# Fitting a helical minibinder to a DUF6036 protein

We begin on the surface that the binder covers: a hydrophobic patch between helices, bordered by charged side chains, with a loop and another helix alongside. It belongs to our target, a DUF6036 domain-containing protein from Chloroflexota.

The target sequence: MNPQIQTALIMHDFFVEDLKLEYAIIGGIALQFWGEPRFTQDVDITIRDRLDIADLVKVTTEAFGSRVSDPYQFAKATRMILLNVENVDVDVAIALRSYEEFLFKRSQPFEVEPGKEIFICSAEDLIIHKALAGRPQDLADIQSIIYRQGDNLEVRYIRSWLTDFSNALADDSILDRFEQAWAKK

The starting binder, 64 residues in three helices: MIEELAELLIEKYDEPPTPEELKAVFKEAKKLYKKEDKKNSEAEEAFTLAIRIIKEVVAEARQQ

Backbone model:
Amino acid sequence: MNPQIQTALIMHDFFVEDLKLEYAIIGGIALQFWGEPRFTQDVDITIRDRLDIADLVKVTTEAFGSRVSDPYQFAKATRMILLNVENVDVDVAIALRSYEEFLFKRSQPFEVEPGKEIFICSAEDLIIHKALAGRPQDLADIQSIIYRQGDNLEVRYIRSWLTDFSNALADDSILDRFEQAWAKK
Amino acid sequence: MIEELAELLIEKYDEPPTPEELKAVFKEAKKLYKKEDKKNSEAEEAFTLAIRIIKEVVAEARQQ
């Protein structure tokens, strides 16, 4: 049993059953479902939250160990809650309102054990994040996602966002990272 | 440094940043990331936060 997937199931039950909150797994675990798997130690999650941030910090850190000494001040400053869940690092991002609504709309369940599922962000949203980040590993990850998903990718959605980001930042390389990888598929 | 970046970006919710402000934020976040040990999480978190806020600001502008 992969301990990161086991921890993701713990977090699923916590967010969905206990808190009644929507979430999506992102980052390295999402890559395992869409691209070429590589080792990841952490579970990265974004949550759609309507609770007061103080209440959210309280319930999460009471249920699990905090990795920072003042989690409320950290969450206020960063919109992040950093947890230790059975010796697995869990990074919880508290969603902002506009872009991340599109991310939640496109998230999908994956059955990881009989009758047990976790919600994963879309391959398209993972590509979009990595094209913005643009580090060498991110470029490799984009290529692997394109290779595995092929024509299943909603390329218009990816291009629409990356064009807008490239224009907003006056940086054509953001869109070009995707287009170069797409052309080579 | 991550708190200062977050305060600058999140406090501008009522008044969206200009393209110049967005570029400046992303440039600062990249400098933090390159400057610190990549395995130490504070610089990675600042970089990720900058990316999230860029996405949010652009998405808000799109809806306008």

Every structure and binding outcome here is a computational prediction, and none comes from an assay. Each variant introduces mutations into the best binder so far, the incumbent, and is compared with it.

## 1. Ala6 to Gly, Ser41 to Pro

Ala6, in the binder's first helix, rests on target Ala77. Ser41, in the third, has no lasting contact.

Predicted affinity rises, and both mutations are kept. Gly6 only grazes Ala77, but binder Ile2 reaches target Phe74, and binder Glu45 gains target Leu82 and a salt bridge to Arg67. The helices may settle differently, through either mutation.

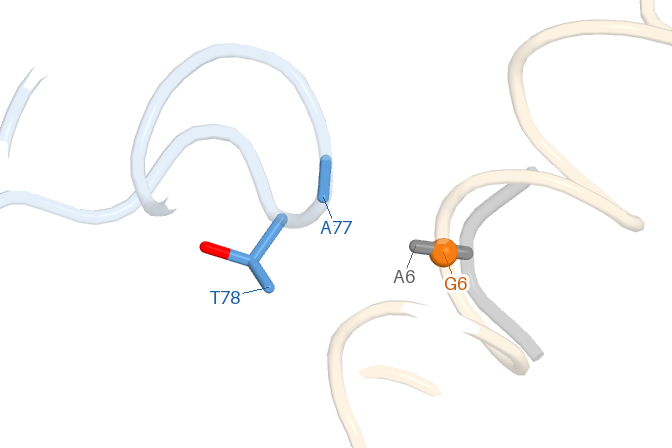
Ala6 to Gly beside target Ala77 and Thr78, with old side chains gray, new ones orange and target residues blue. The close-ups each come from a single predicted structure, whose polar contacts are dashed; the text follows the consensus of the predictions, so the two can differ.

## 2. Glu3 to Leu, Lys23 to Arg

Glu3 lies against target Phe74, and Lys23, in the second helix, against target Leu169.

Predicted affinity holds steady, so the incumbent stays. Leu3 adds target Ala77 and Arg23 adds target Ala170, but binder Glu45 loses its salt bridge, perhaps offsetting them.

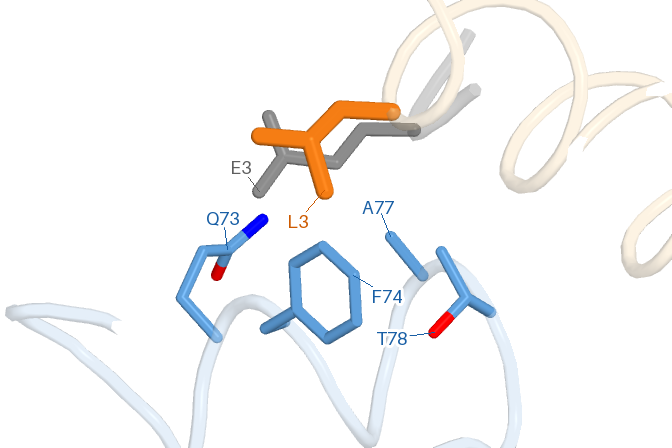
Glu3 to Leu near target Phe74 and Ala77.

## 3. Ile54 to Val, Lys55 to Met

Now we turn to the third helix. Ile54 touches target Leu169, while Lys55 lies among target Tyr99, Leu132 and Phe165 and hydrogen-bonds to His129.

The pair is predicted to strengthen binding and is carried forward. Val54 adds target Leu132, and Met55 trades the hydrogen bond for packing. Methionine plausibly offers lysine's reach without the cost of burying a charge, though valine may share the credit.

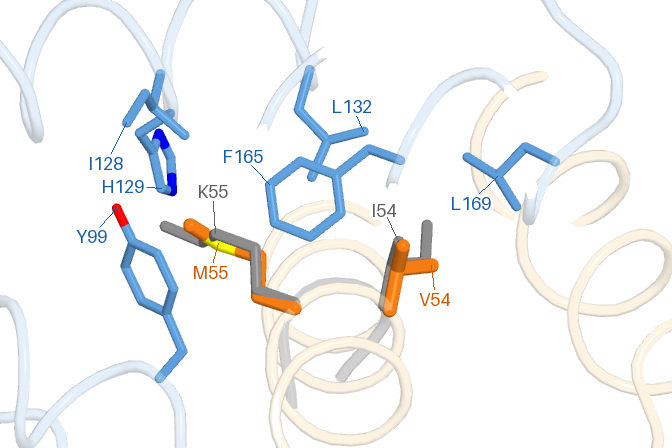
Lys55 to Met and Ile54 to Val among target Tyr99, His129, Leu132, Phe165 and Leu169.

## 4. Glu3 to Leu, Ile10 to Leu, Glu45 to Tyr

Glu3 now has no stable partner, Ile10 brushes target Lys76, and Glu45 sits near the like-charged target Asp91.

Predicted binding is essentially unchanged, and nothing is kept. Both leucines meet target Ala77, and Tyr45 hydrogen-bonds to target Arg67 and Asp91. Lost packing at binder Leu9, Phe47 and Val54 may cancel those gains.

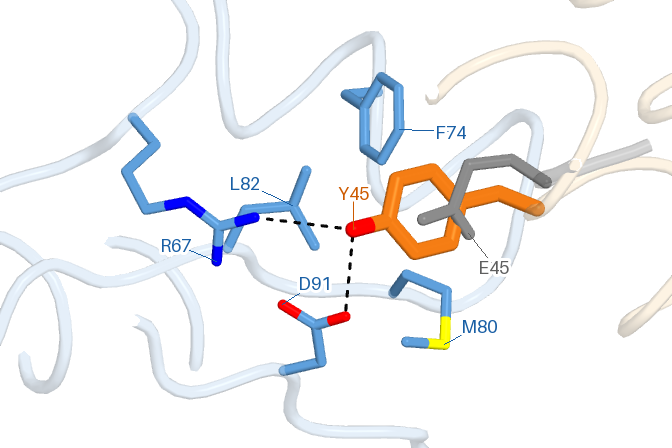
Glu45 to Tyr with target Arg67, Phe74, Met80, Leu82 and Asp91.

## 5. Tyr13 to Trp, Ile51 to Leu

Tyr13, in the first helix, skims target Arg97. Ile51, in the third, nestles against target His129, Leu132 and Ala133.

Here predicted affinity falls. Trp13 finds no steady partner and Leu51 loses His129. Leucine's branching may fit poorly, but the bulkier tryptophan could equally be responsible.

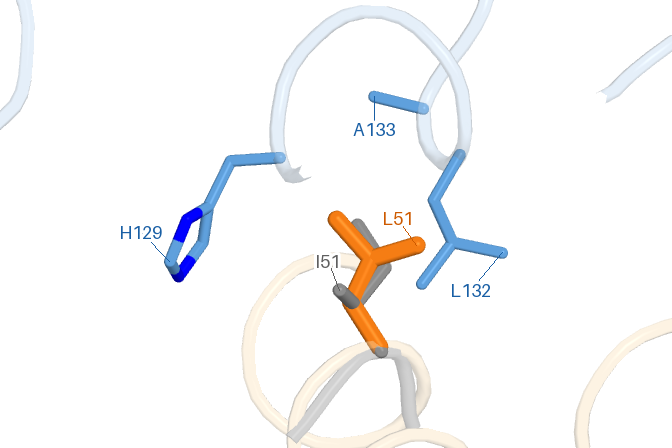
Ile51 to Leu against target His129, Leu132 and Ala133.

## 6. Leu9 to Phe, Glu44 to Gln, Phe47 to Ile

Leu9 contacts target Arg79 and Leu96. Glu44 grazes target Arg135, while Phe47 covers both that arginine and target Ala133.

These mutations are predicted to weaken binding. None of the new side chains holds a contact, so lost packing at positions 9 and 47 is a likely cause.

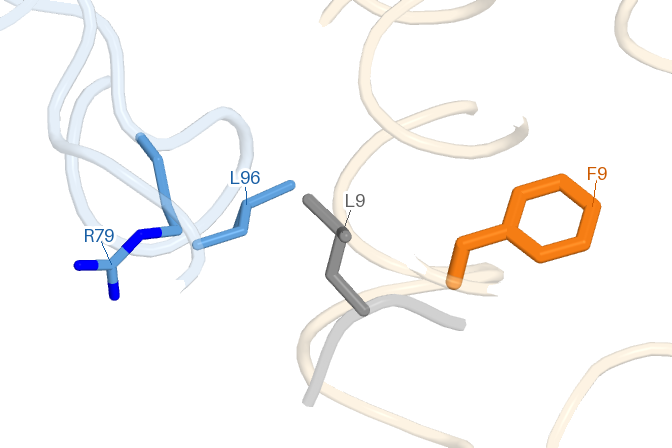
Leu9 to Phe near target Arg79 and Leu96.

## 7. Lys23 to Arg, Glu45 to Tyr, Ile51 to Val

Lys23 still touches target Leu169, Glu45 faces target Asp91, and Ile51 meets target His129, Leu132 and Ala133.

Predicted affinity rises, giving us a new incumbent. Arg23 adds target Ala170 and a hydrogen bond to the backbone of Ala168. Tyr45 replaces a likely repulsion with packing against target Phe74 and Leu82, while Val51 gives up His129. The arginine and tyrosine each appeared earlier in neutral variants, so the valine or the combination may be what matters.

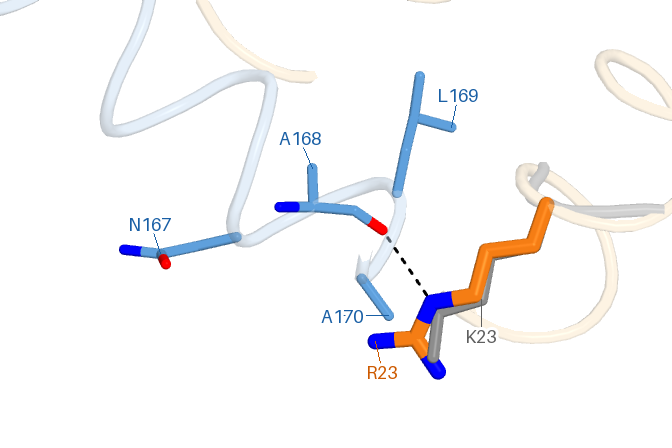
Lys23 to Arg beside target Ala168, Leu169 and Ala170.

## 8. Pro19 to Ile, Met55 to Ile

Pro19, in the second helix, just reaches target Ala168. Met55 occupies the pocket of target Tyr99, His129, Leu132 and Phe165.

The result is a fall in predicted affinity. Ile19 leans on Ala168 and Ile55 keeps the same neighbors, but binder Ile2 and Leu9 lose contacts. A branched residue in the pocket, or removal of the proline, may shift the binder.

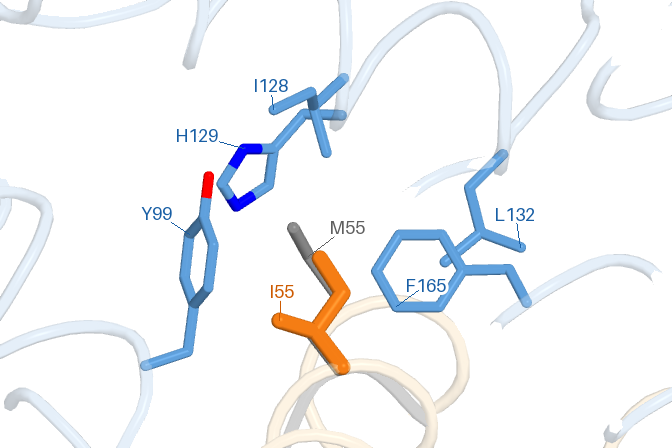
Met55 to Ile among target Tyr99, His129, Leu132 and Phe165.

## 9. Phe26 to Ser, Phe47 to Tyr

From the second helix, Phe26 covers target Leu132 and Leu169. Phe47 lies on target Ala133 and Arg135.

Predicted affinity falls sharply. Tyr47 keeps its partners and adds a hydrogen bond to the Ala133 backbone, whereas Ser26 hardly reaches Leu169. Stripping an aromatic ring from the leucines is the likelier cause.

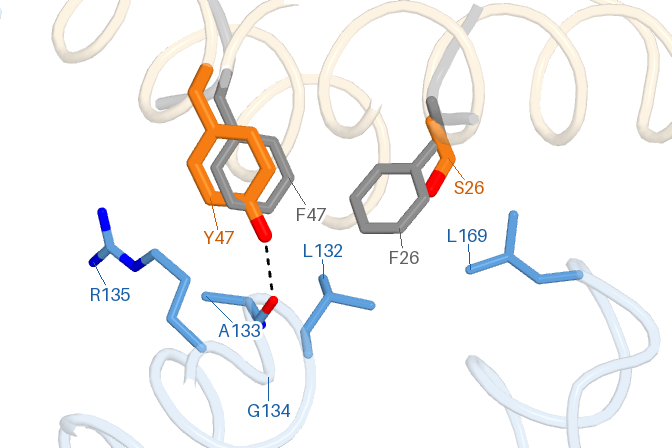
Phe47 to Tyr and Phe26 to Ser with target Leu132, Ala133, Arg135 and Leu169.

## 10. Met55 to Leu, Arg62 to Val

Met55 sits in its pocket. Near the binder's end, Arg62 hydrogen-bonds to target Ser160, lies against Trp161 and forms a salt bridge with Asp164.

This variant is predicted to weaken binding. Leu55 retains the pocket contacts, but Val62 touches only Asp164, which suggests that arginine's reach and charge are missed.

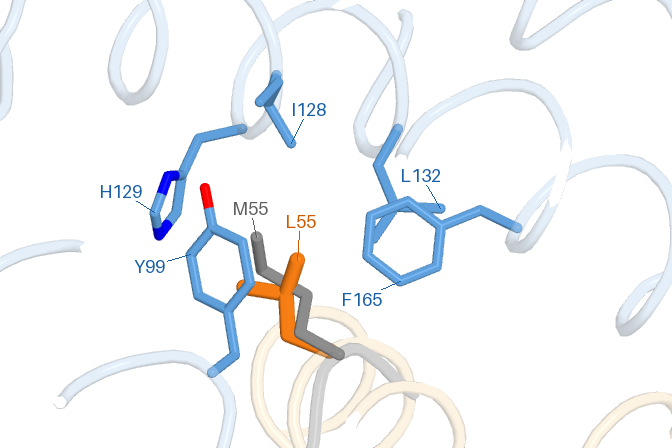
Met55 to Leu among target Tyr99, His129, Leu132 and Phe165.

## 11. Glu11 to Lys, Val25 to Leu, Glu60 to Asp

Of these residues, only Glu60 engages the target, through a hydrogen bond to Ser98.

Predicted affinity stays level, and the incumbent remains. Asp60 preserves the bond and the others still lack partners, so a shorter acid apparently serves.

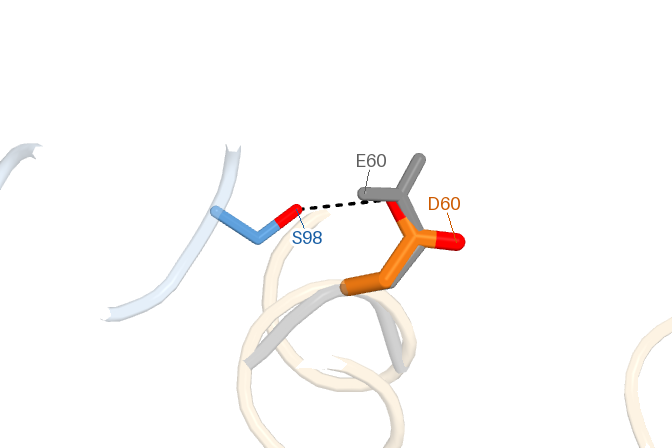
Glu60 to Asp beside target Ser98.

## 12. Arg23 to Lys, Val54 to Ile

Both mutations restore starting residues. Arg23 holds target Ala168, Leu169 and Ala170, and Val54 touches target Leu132 and Leu169.

Together they are predicted to weaken binding greatly. Lys23 retains only Leu169, and binder Lys30 and Glu60 lose hydrogen bonds. Ile54 keeps both leucines but may crowd them. We cannot separate the two effects.

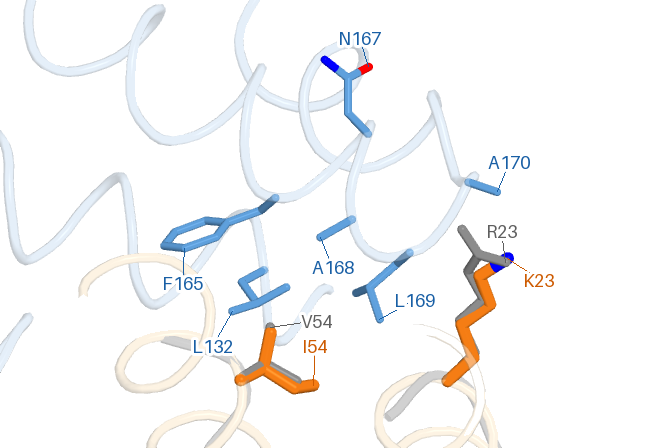
Arg23 to Lys and Val54 to Ile near target Leu132, Ala168, Leu169 and Ala170.

## 13. Tyr13 to Leu, Glu44 to Lys

Tyr13 now rests on target Arg97, and Glu44 brushes target Arg135.

Little changes in predicted affinity, and neither mutation is kept. Leu13 switches to target Leu96, while Lys44 skims target Asp42 and Asp91. Both positions seem peripheral.

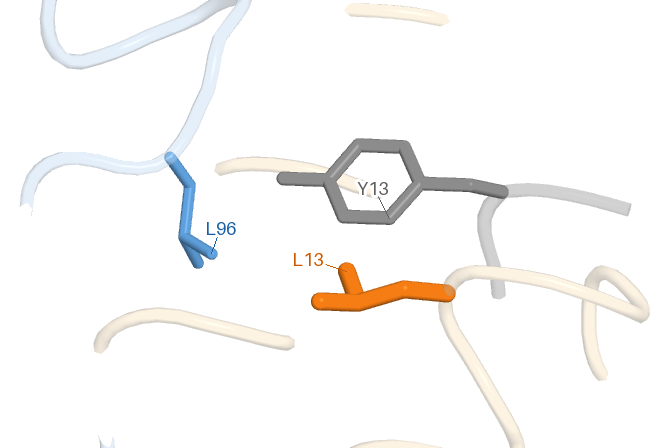
Tyr13 to Leu near target Leu96, with the old binder superimposed on the new pose.

## 14. Glu44 to Pro, Arg62 to Lys

Glu44 has only its glancing contact, whereas Arg62 engages target Ser160, Trp161 and Asp164.

With this pair, predicted affinity falls. Lys62 keeps the salt bridge but loses the hydrogen bond to the Ser160 backbone. Pro44 has no steady contact and may strain its helix, so either could be at fault.

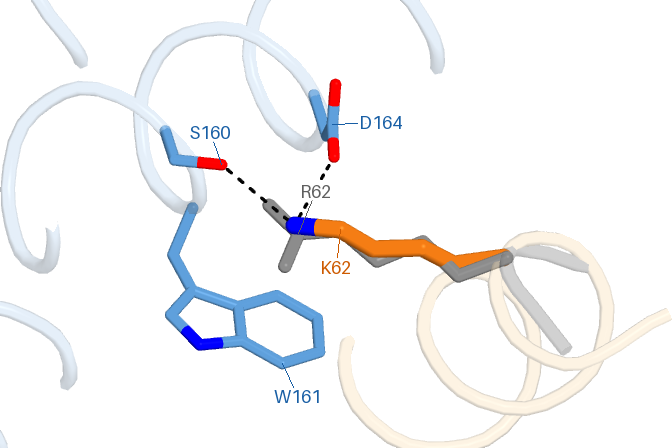
Arg62 to Lys with target Ser160, Trp161 and Asp164.

## 15. Lys38 to Gly, Tyr45 to Phe

Lys38 sits in a loop without a target partner, and Tyr45 lies against target Phe74 and Leu82.

Predicted binding is about the same, leaving the incumbent in place. Gly38 stays unengaged and Phe45 meets target Phe74 and Met80, which suggests that the hydroxyl is dispensable.

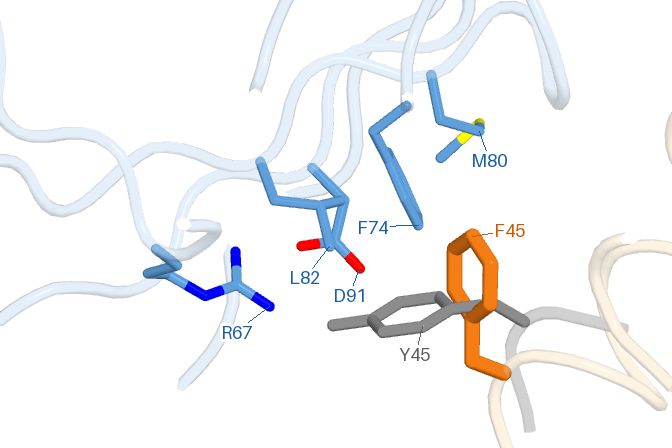
Tyr45 to Phe among target Phe74, Met80 and Leu82.

## What this target wants

The best design is variant 7, with predicted binding far stronger than at the start. It carries Gly6, Arg23, Pro41, Tyr45, Val51, Val54 and Met55.

Its sequence: MIEELGELLIEKYDEPPTPEELRAVFKEAKKLYKKEDKKNPEAEYAFTLAVRIVMEVVAEARQQ

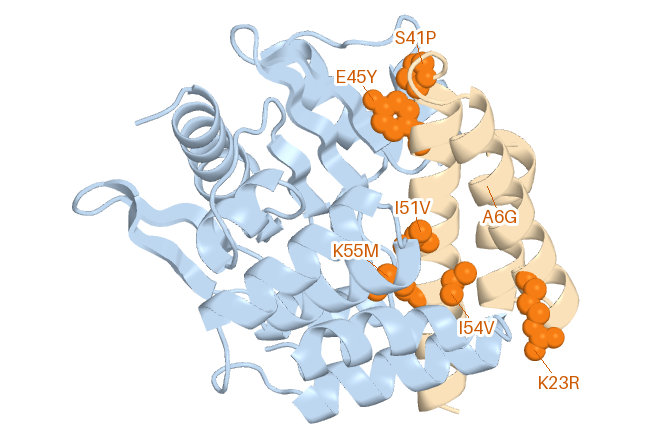
The final complex, with the target pale blue, the binder pale orange and side chains that differ from the start as orange spheres.

The predictions favor a hydrophobic center over target Leu132, Ala133, Phe165 and Leu169: aromatic rings at binder positions 26 and 47, compact valines at 51 and 54, and a flexible methionine at 55. To one side, they favor leucine at 9 and an uncharged ring at 45, near target Phe74.

At the rim, they favor arginines at 23 and 62 that reach the target's backbone, while either acid at 60 can bond to target Ser98. Binder Arg52 and Glu56 also hold the target's backbone, though neither is varied.

Because the mutations come in groups, these preferences are inferences. On that footing, the predictions argue against a small polar residue at 26, branching at 55, shortening either rim arginine, and trading central packing for extra contacts at the edge.